The target is an RNA polymerase sigma factor from Alteromonadales, possibly a single domain of it.

Target sequence: MDIIESKLIAKVIVDENHHAFAKLVNLHQSQIRNYARRLCKGDNALADDISQETFITAFEKVKNYDARGSFIGWLLTICYRHFLQYIRKNKFVLNDDPIEIQITDNIEPQILIEQALYYVTHEERSAITLNSNFGHTHQEISKIMQLPIGTVKSHISRGKAKIAELLSEKNVDNSKDKKRGAA

Starting minibinder: MSFDELWREMLKEILKLIEESDDEKSEKYFEVFFKLIRTGRRGIRKYFPKDEFKLLDEDEKLELVFEIFSKR

Predicted complex (target, then binder):
């Protein structure tokens, strides 16, 4: 249990304390914005909008937070719901065309994996991000995404397989060119 | 005082205890705090005898709730 975070949450619940909530936003805004950005395939303006809506809703509903899961997990639940509402209302706002991965000699592996995530479905992208980046269990992700745990496992497995295949194809092409020169 | 008011006053008192306590005691007080949240404003009525509850003063009410929710 993070004592500093728990004190801030308690102050917001008890007193509607805006200063305490602003500190909670500061603690979590980068994580929420990064999750939203991955959901939105790098659309920063949309990710900012969804992040703002997430924290507005969180302040309105903080009395419903009961500590059965982490506060960040609760925020992620709200964020995912706003994302789903957005895509449902705007059907084809996200570009579903494959994004071409720009591989350079100096690309960091984390950036390469992030670009590859844009080739999977948004459900797969969400589940992999929540599992790999946030460290959530399949059961926690099932609650965040409101999907059966078997469906969560399938999204992670299929999404990871797609990413591995995509990166393997790029590695094979590079391996042919660099077979004698590099490890 | 209504059970809604009691519920709010108890959350305030537990928060005061948290602010006055070291981290180890604060964790136990947070467990009580969130048990009260999960129980809800009306759900705390289950833990109090109707007529006996009205006879308790505010401090006695708070002690009783803390005792109930600290034990689980």
């Amino acid at each position: 249990m993070d004592i500093i975070e728990s004190k801030l949450i308690a102050k917001v619940i008890v007193d509607e304390n805006h200063h305490a909530f602003a500190k909670l936003v500061n603690l979590h805004q980068s994580q929420i914005r990064n999750y939203a950005r991955r959901l939105c395939k790098g659309d920063n303006a949309l990710a900012d909008d969804i992040s703002q809506e997430t924290f507005i809703t969180a302040f309105e509903k903080v009395k419903n937070y009961d500590a059965r899961g982490s506060f960040i997990g609760w925020l992620l639940t709200i964020c995912y719901r706003h994302f789903l509402q957005y895509i449902r209302k705007n059907k084809f706002v996200l570009n579903d065309d494959p994004i071409e991965i720009q591989i350079t000699d100096n690309i960091e592996p984390q950036i390469l994996i992030e670009q590859a995530l844009y080739y999977v479905t948004h459900e797969e992208r969400s589940a992999i991000t929540l599992n790999s980046n946030f460290g959530h269990t399949h059961q926690e992700i099932s609650k965040i995404m409101q999907l059966p745990i078997g469906t969560v496992k399938s999204h992670i497995s299929r999404g990871k397989a797609k990413i591995a295949e995509l990166l393997s194809e790029k590695n094979v092409d590079n391996s042919k060119d660099k077979k004698r020169g590099a490890a | 005082m209504s059970f809604d008011e009691l519920w709010r006053e108890m959350l305030k008192e537990i928060l005061k205890l948290i602010e006055e306590s070291d981290d180890e005691k604060s964790e136990k007080y947070f467990e009580v705090f969130f048990k009260l949240i999960r129980t809800g404003r009306r759900g705390i009525r289950k833990y109090f005898p109707k007529d006996e509850f009205k006879l308790l003063d505010e401090d006695e009410k708070l002690e009783l709730v803390f005792e109930i929710f600290s034990k689980r």

All structures and changes in binding described here come from computation, not from measurement.

The first variant carries R38K, in the binder's second helix. Arg38 hydrogen-bonds to the backbone of the target's Asp66 and lies against that residue and the like-charged Arg68. Predicted affinity decreases sharply, and no reliable pose emerges. Lysine keeps the charge but lacks arginine's broad hydrogen-bonding tip, which may matter in this starting context.

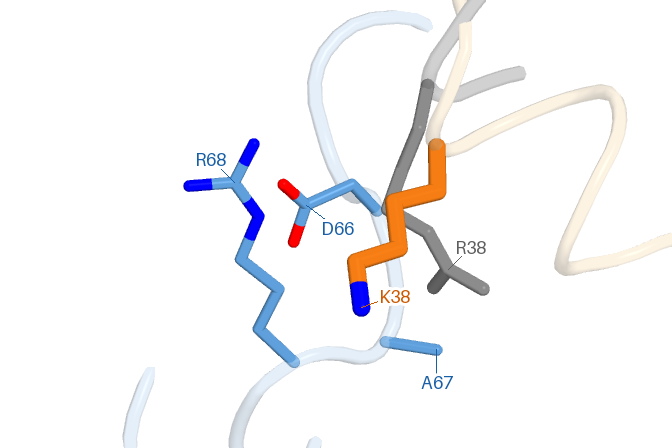
R38K beside the target's Asp66, Ala67 and Arg68, with the old side chain in gray, the new one in orange and target residues in blue. These views use one predicted model apiece and draw its polar contacts as dashes; some don't hold up in repeat predictions, and the text doesn't count them.

F33A changes a helix 2 residue that rests on the target's Ala10, Ile13 and Val14. The result is a large decrease in predicted affinity, with the binder's placement left uncertain. A methyl group probably cannot cover the nonpolar patch that the ring occupies.

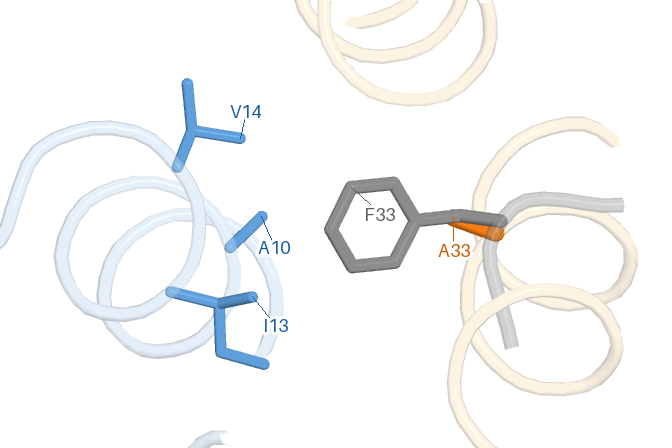
F33A with the target's Ala10, Ile13 and Val14.

The next variant combines L15V, F33Y, R38Q and R41Q. Leu15, in helix 1, meets the target's Ala10, Lys11 and Val14, sharing that surface with the binder's Phe33. The binder's Arg38 holds the target's Asp66 backbone, while its Arg41, in helix 3, has no stable partner. Predicted affinity decreases steeply and the complex cannot be modelled with confidence. A shorter side chain and an added hydroxyl could each disturb the nonpolar packing, but the four effects cannot be separated.

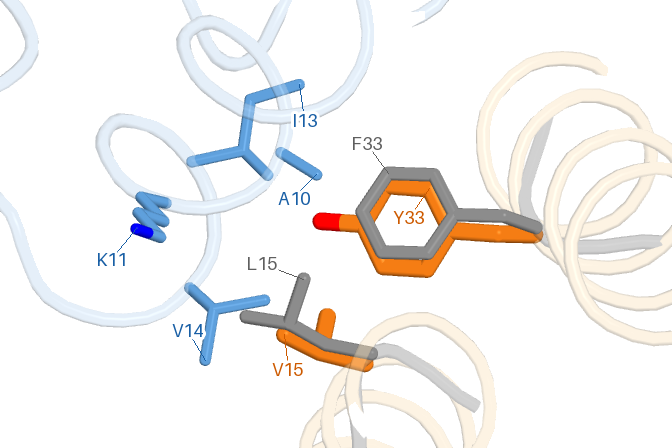
F33Y and L15V overlaid on the earlier design's pose, with the target's Ala10, Lys11, Ile13 and Val14.

L11V, D23N, R38M and R41F come together. Leu11, in helix 1, grazes the target's Val14, and Asp23, in helix 2, leans on the target's Ile3. The binder's Arg38 and Arg41 are as before. Again predicted affinity decreases greatly, with no dependable pose. Methionine cannot make arginine's side-chain hydrogen bond, which is one possible cause among several.

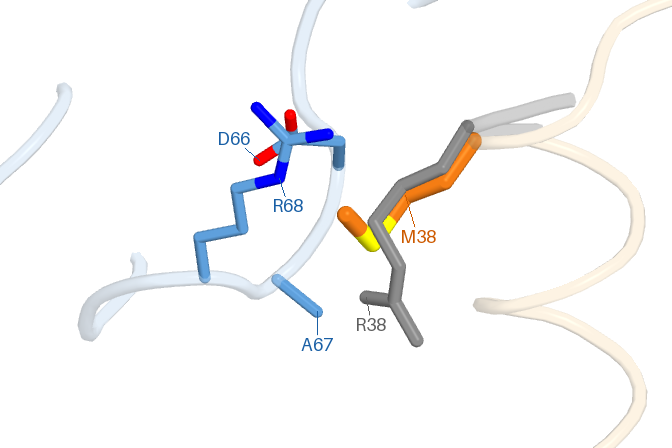
R38M superimposed on the earlier design's pose, near the target's Asp66, Ala67 and Arg68.

F33V replaces the ring lying over the target's Ala10, Ile13 and Val14 with a small branched side chain. Predicted affinity decreases by a wide margin, and the binding mode is unresolved. Taken with the alanine result, this suggests that the position needs size and reach as well as nonpolar character.

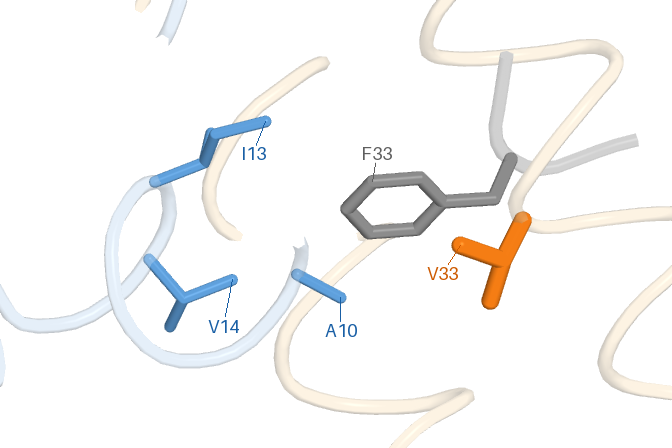
F33V next to the target's Ala10, Ile13 and Val14.

G43E alters a glycine in helix 3 that has no lasting contact with the target. Predicted affinity decreases, and the variant cannot be placed reliably. The contacts offer no explanation, though a side chain here might disturb the binder's own fold.

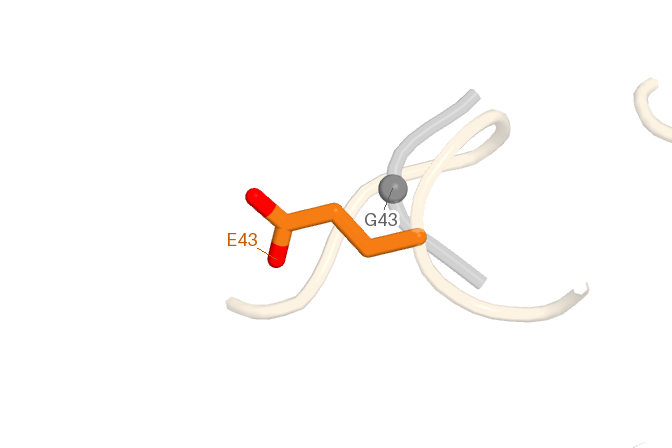
G43E, with no target residue near enough to be drawn.

Another variant brings L11F, K12R, F34L and R41N. In helix 1, Leu11 brushes the target's Val14 and Lys12 sits against it. The binder's Phe34, in helix 2, lies along the target's Tyr65, Asp66 and Ala67 loop, and its Arg41 makes no regular contact. A large decrease in predicted affinity follows, without a trustworthy pose. Losing the ring against the loop may contribute, although no variant tests that alone.

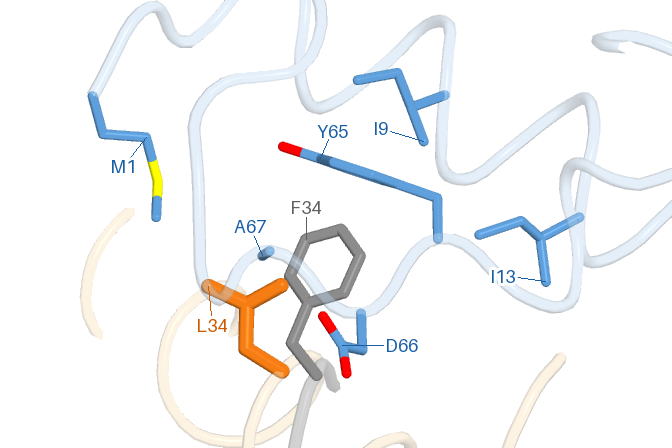
F34L laid over the earlier design's pose, with the target's Met1, Ile9, Ile13, Tyr65, Asp66 and Ala67.

F30L changes the helix 2 residue that sits among the target's Met1, Ile3, Ser6 and Lys7. Predicted affinity increases substantially, and this variant replaces the starting sequence as the working design. Leu30 touches the same four residues, and the binder's Asp23 gains a salt bridge to the target's Lys7. The smaller side chain probably fits this site better while keeping it nonpolar, letting nearby residues settle against the target.

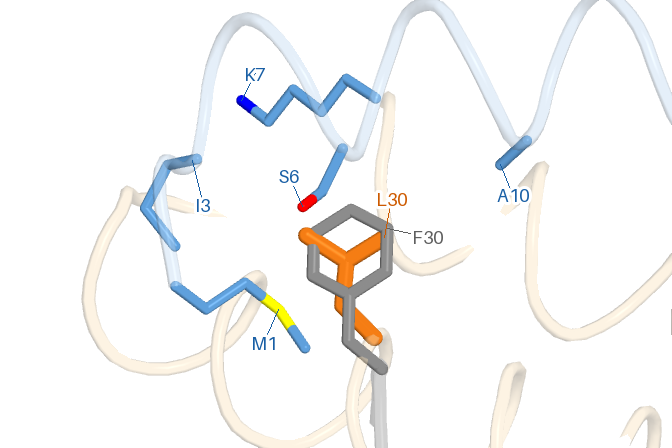
F30L among the target's Met1, Ile3, Ser6, Lys7 and Ala10.

L17I is paired with L30F. Leu17, in helix 1, does not consistently touch the target, while Leu30 occupies the site at the target's Met1, Ile3, Ser6 and Lys7. Predicted affinity decreases, so neither mutation is kept. Ile17 stays out of the interface and Phe30 meets the same four residues. However, the binder's Asp23 trades its salt bridge with the target's Lys7 for contact with Ile3, and the binder's Phe34 loses touch with the target's Ile9. This fits a preference for leucine at position 30, though L17I may play a part.

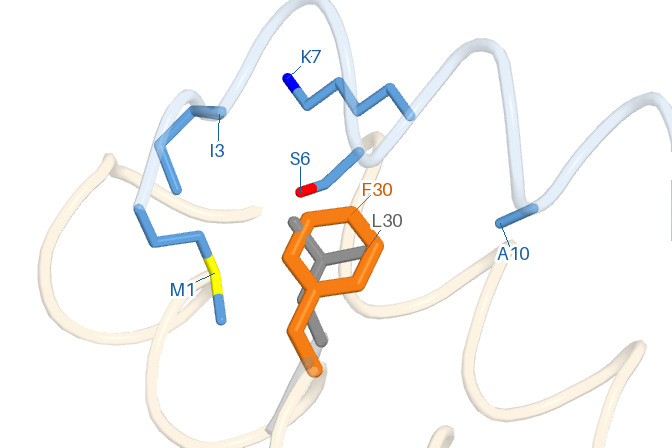
L30F with the target's Met1, Ile3, Ser6, Lys7 and Ala10.

K12S, L30W, F33Y and R38W are tested as a set. Lys12 and Phe33 both contact the target's Val14, the latter also covering Ala10 and Ile13. The binder's Leu30 sits near the target's N-terminus, and its Arg38 bonds to the target's Asp66 backbone. The set decreases predicted affinity heavily and leaves the pose in doubt. Tryptophan may be too bulky where leucine outperforms phenylalanine, but three other interface residues change with it.

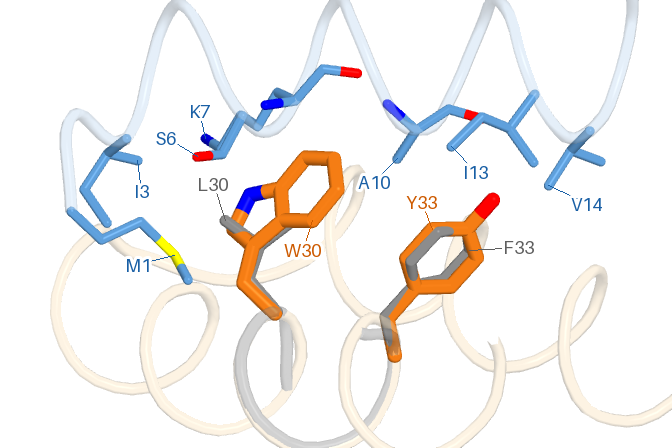
L30W and F33Y overlaid on the earlier design's pose, with the target's Met1, Ile3, Ser6, Lys7, Ala10, Ile13 and Val14.

E63Q removes a charge from the binder's helix 5, at a position with no persistent target contact. Predicted affinity is essentially unchanged, and the working design keeps Glu63. Gln63 also stays clear of the target. The binder's Arg38 leaves the target's Asp66 and forms backbone hydrogen bonds involving Ala67 and Arg68, while the binder's Phe34 loses the target's Tyr65. These arrangements along the loop seem roughly equivalent.

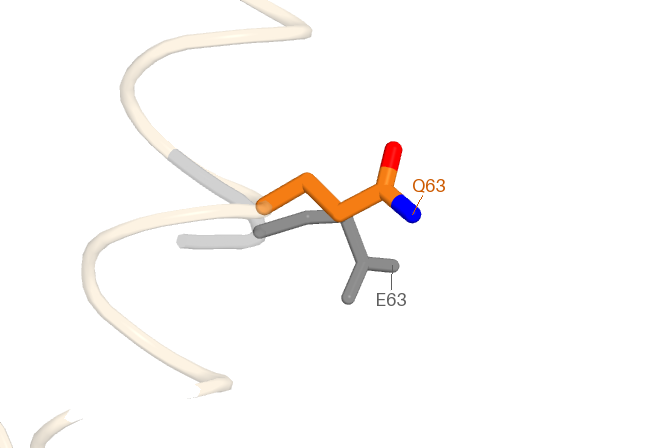
E63Q, with no target residue within drawing distance.

The next combination is R8H, S26A, I37V and R41P. Arg8, in helix 1, and Arg41 have no stable target contacts. In helix 2, Ser26 skims the target's Lys7, and Ile37 rests on the target's Asp66. Predicted affinity increases, and all four mutations enter the working design. The binder's Val37 now lies against the target's Ile13, a nonpolar partner that should suit it better than aspartate. Its His8 lightly touches the target's Ile13, Val14 and Lys63, and its Trp7 gains contact with that lysine. The binder's Ala26 still only skims the target's Lys7, and its Pro41 has no steady partner. Closer packing around the target's Ile13 and Lys63 is a plausible reason, but no single mutation can take the credit.

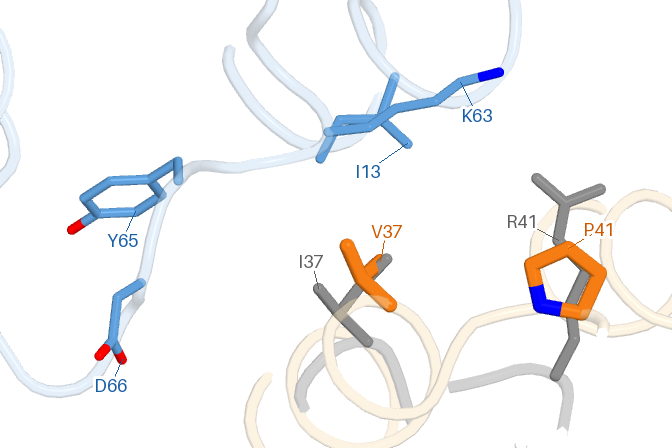
I37V and R41P with the target's Ile13, Lys63, Tyr65 and Asp66.

D23F replaces the aspartate that forms a salt bridge with the target's Lys7. There is a steep decrease in predicted affinity, and no convincing pose is found. Phenylalanine cannot pair with the lysine's charge, and its bulk may also crowd this end of the interface.

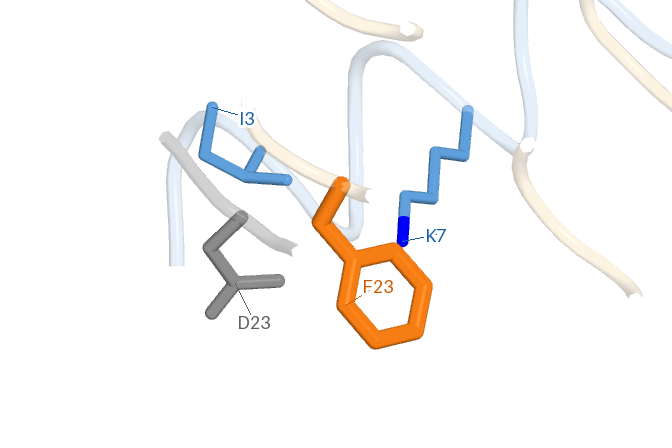
D23F superimposed on the earlier design's pose, beside the target's Ile3 and Lys7.

R38K returns, this time with R42E. In the working design, Arg38 now lies against the target's like-charged Arg68 and no longer bonds to Asp66. The binder's Arg42, in helix 3, has no regular contact. Predicted affinity increases, and both mutations are carried forward. Lys38 forms a salt bridge with the target's Asp66, though it remains near Arg68, and the binder's Glu27 gains contact with the target's Met1. The binder's Glu42 has no steady partner but may help by reducing positive charge in this region. Since R38K alone lowers predicted affinity in the starting design, its value appears to depend on context, whether R42E, the earlier mutations or both.

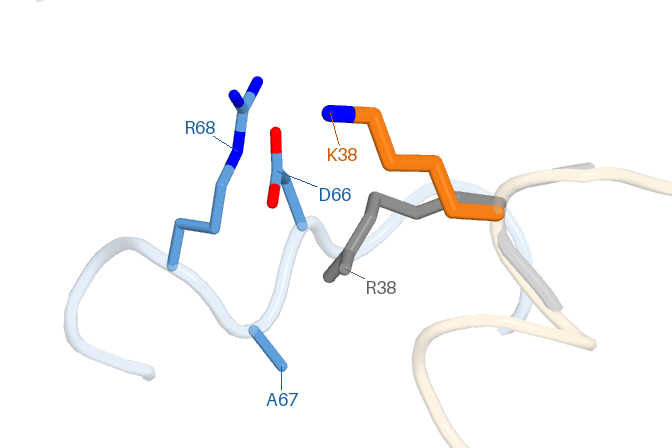
R38K with the target's Asp66, Ala67 and Arg68.

W7F changes the helix 1 tryptophan that lies against the target's Lys63. Predicted affinity decreases, and Trp7 stays. Phe7 makes no lasting target contact, although the binder's Phe34 picks up the target's Ile13. The larger indole ring is probably needed to reach the lysine's long side chain.

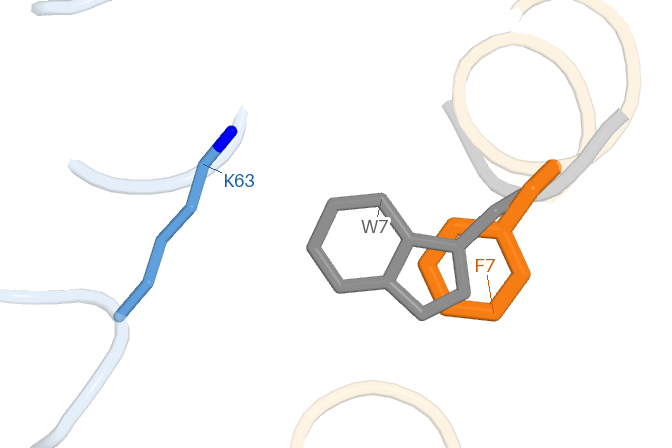
W7F and the target's Lys63.

D23A, L30K, F34Y and V37E all fall in helix 2. At this stage Asp23 only grazes the target's Ile3 and Lys7, and Leu30 fills its usual site beside them. The binder's Phe34 contacts the target's Ser6, Ile9, Tyr65 and Ala67, and its Val37 meets the target's Ile13 and Lys63. Predicted affinity decreases markedly, with no reliable placement of the binder. Putting charges at two packed nonpolar positions is a likely cause, though the mutations are not tested separately.

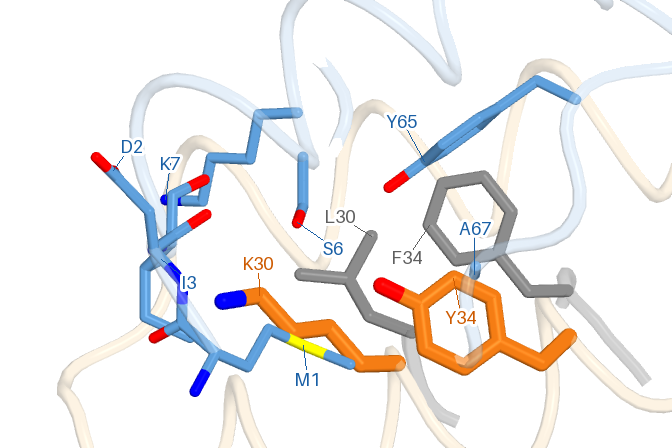
F34Y and L30K laid over the earlier design's pose, with the target's Met1, Asp2, Ile3, Ser6, Lys7, Tyr65 and Ala67.

E19F is combined with L30F. Glu19, in helix 1, forms a salt bridge with the target's Lys11, and Leu30 sits among the target's Met1, Ile3, Ser6 and Lys7. Predicted affinity decreases strongly. The binder shifts, with Phe19 lying on the target's Lys7, Ala10 and Lys11 and Phe30 no longer holding any steady contact. The binder's Glu27 also loses the target's Ile3, and its Phe34 loses the target's Ser6. The missing salt bridge and two added rings may together draw helix 2 away from its site.

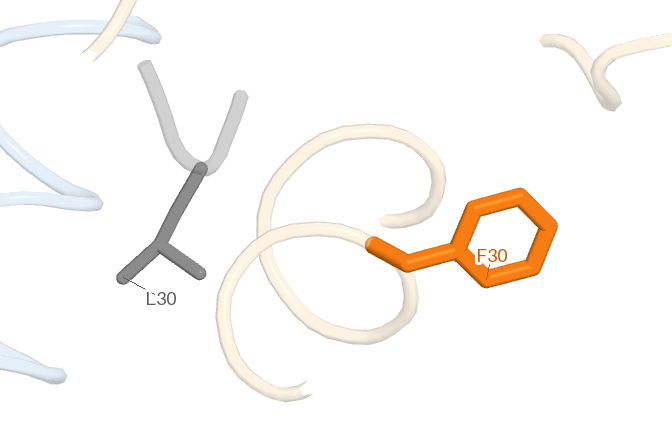
L30F with the earlier binder laid onto the new pose, and no target residue close enough to be drawn.

The best design overall carries R8H, S26A, F30L, I37V, R38K, R41P and R42E. Its predicted affinity is far above that of the starting design, and its interface is modelled with confidence.

Final sequence: MSFDELWHEMLKEILKLIEESDDEKAEKYLEVFFKLVKTGPEGIRKYFPKDEFKLLDEDEKLELVFEIFSKR

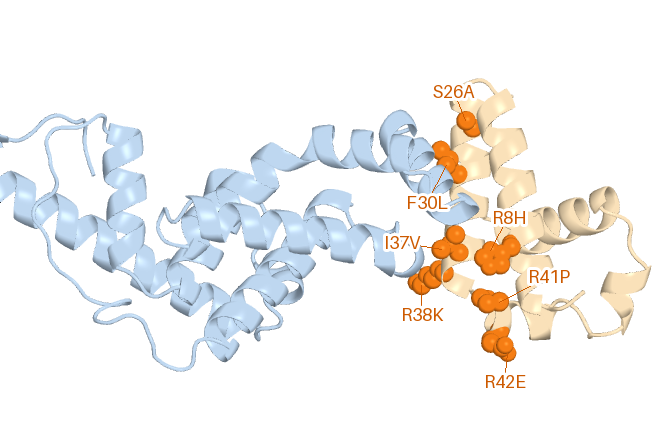
The whole final complex, with the target in pale blue, the binder in pale orange and side chains that differ from the start as orange spheres.

Against this target, the predictions favor nonpolar packing along its N-terminal helix and the nearby loop, supplied by binder helices 1 and 2. Binder position 30 is best served by leucine, facing the target's Met1, Ile3, Ser6 and Lys7. Position 33 favors phenylalanine over the target's Ala10, Ile13 and Val14, and position 7 favors tryptophan against the target's Lys63. The binder's Lys12, Leu15, Ile18, Glu27, Phe34 and Val37 complete the packed surface, although none is tested alone.

Around that surface, the predictions favor complementary charges. The binder's Glu19 pairs with the target's Lys11, and its Lys38 with the target's Asp66, the latter benefit appearing only alongside other mutations. The binder's Asp23 is worth keeping near the target's Lys7, even though that salt bridge does not persist in the final model.

In the binder, the predictions argue against small side chains at position 33, aromatic rings at 23 and 30, a smaller ring at 7 and glutamate in place of Gly43. On weaker evidence from combined mutations, they also discourage charges at 30 and 37, a ring at 19 and uncharged residues at 38.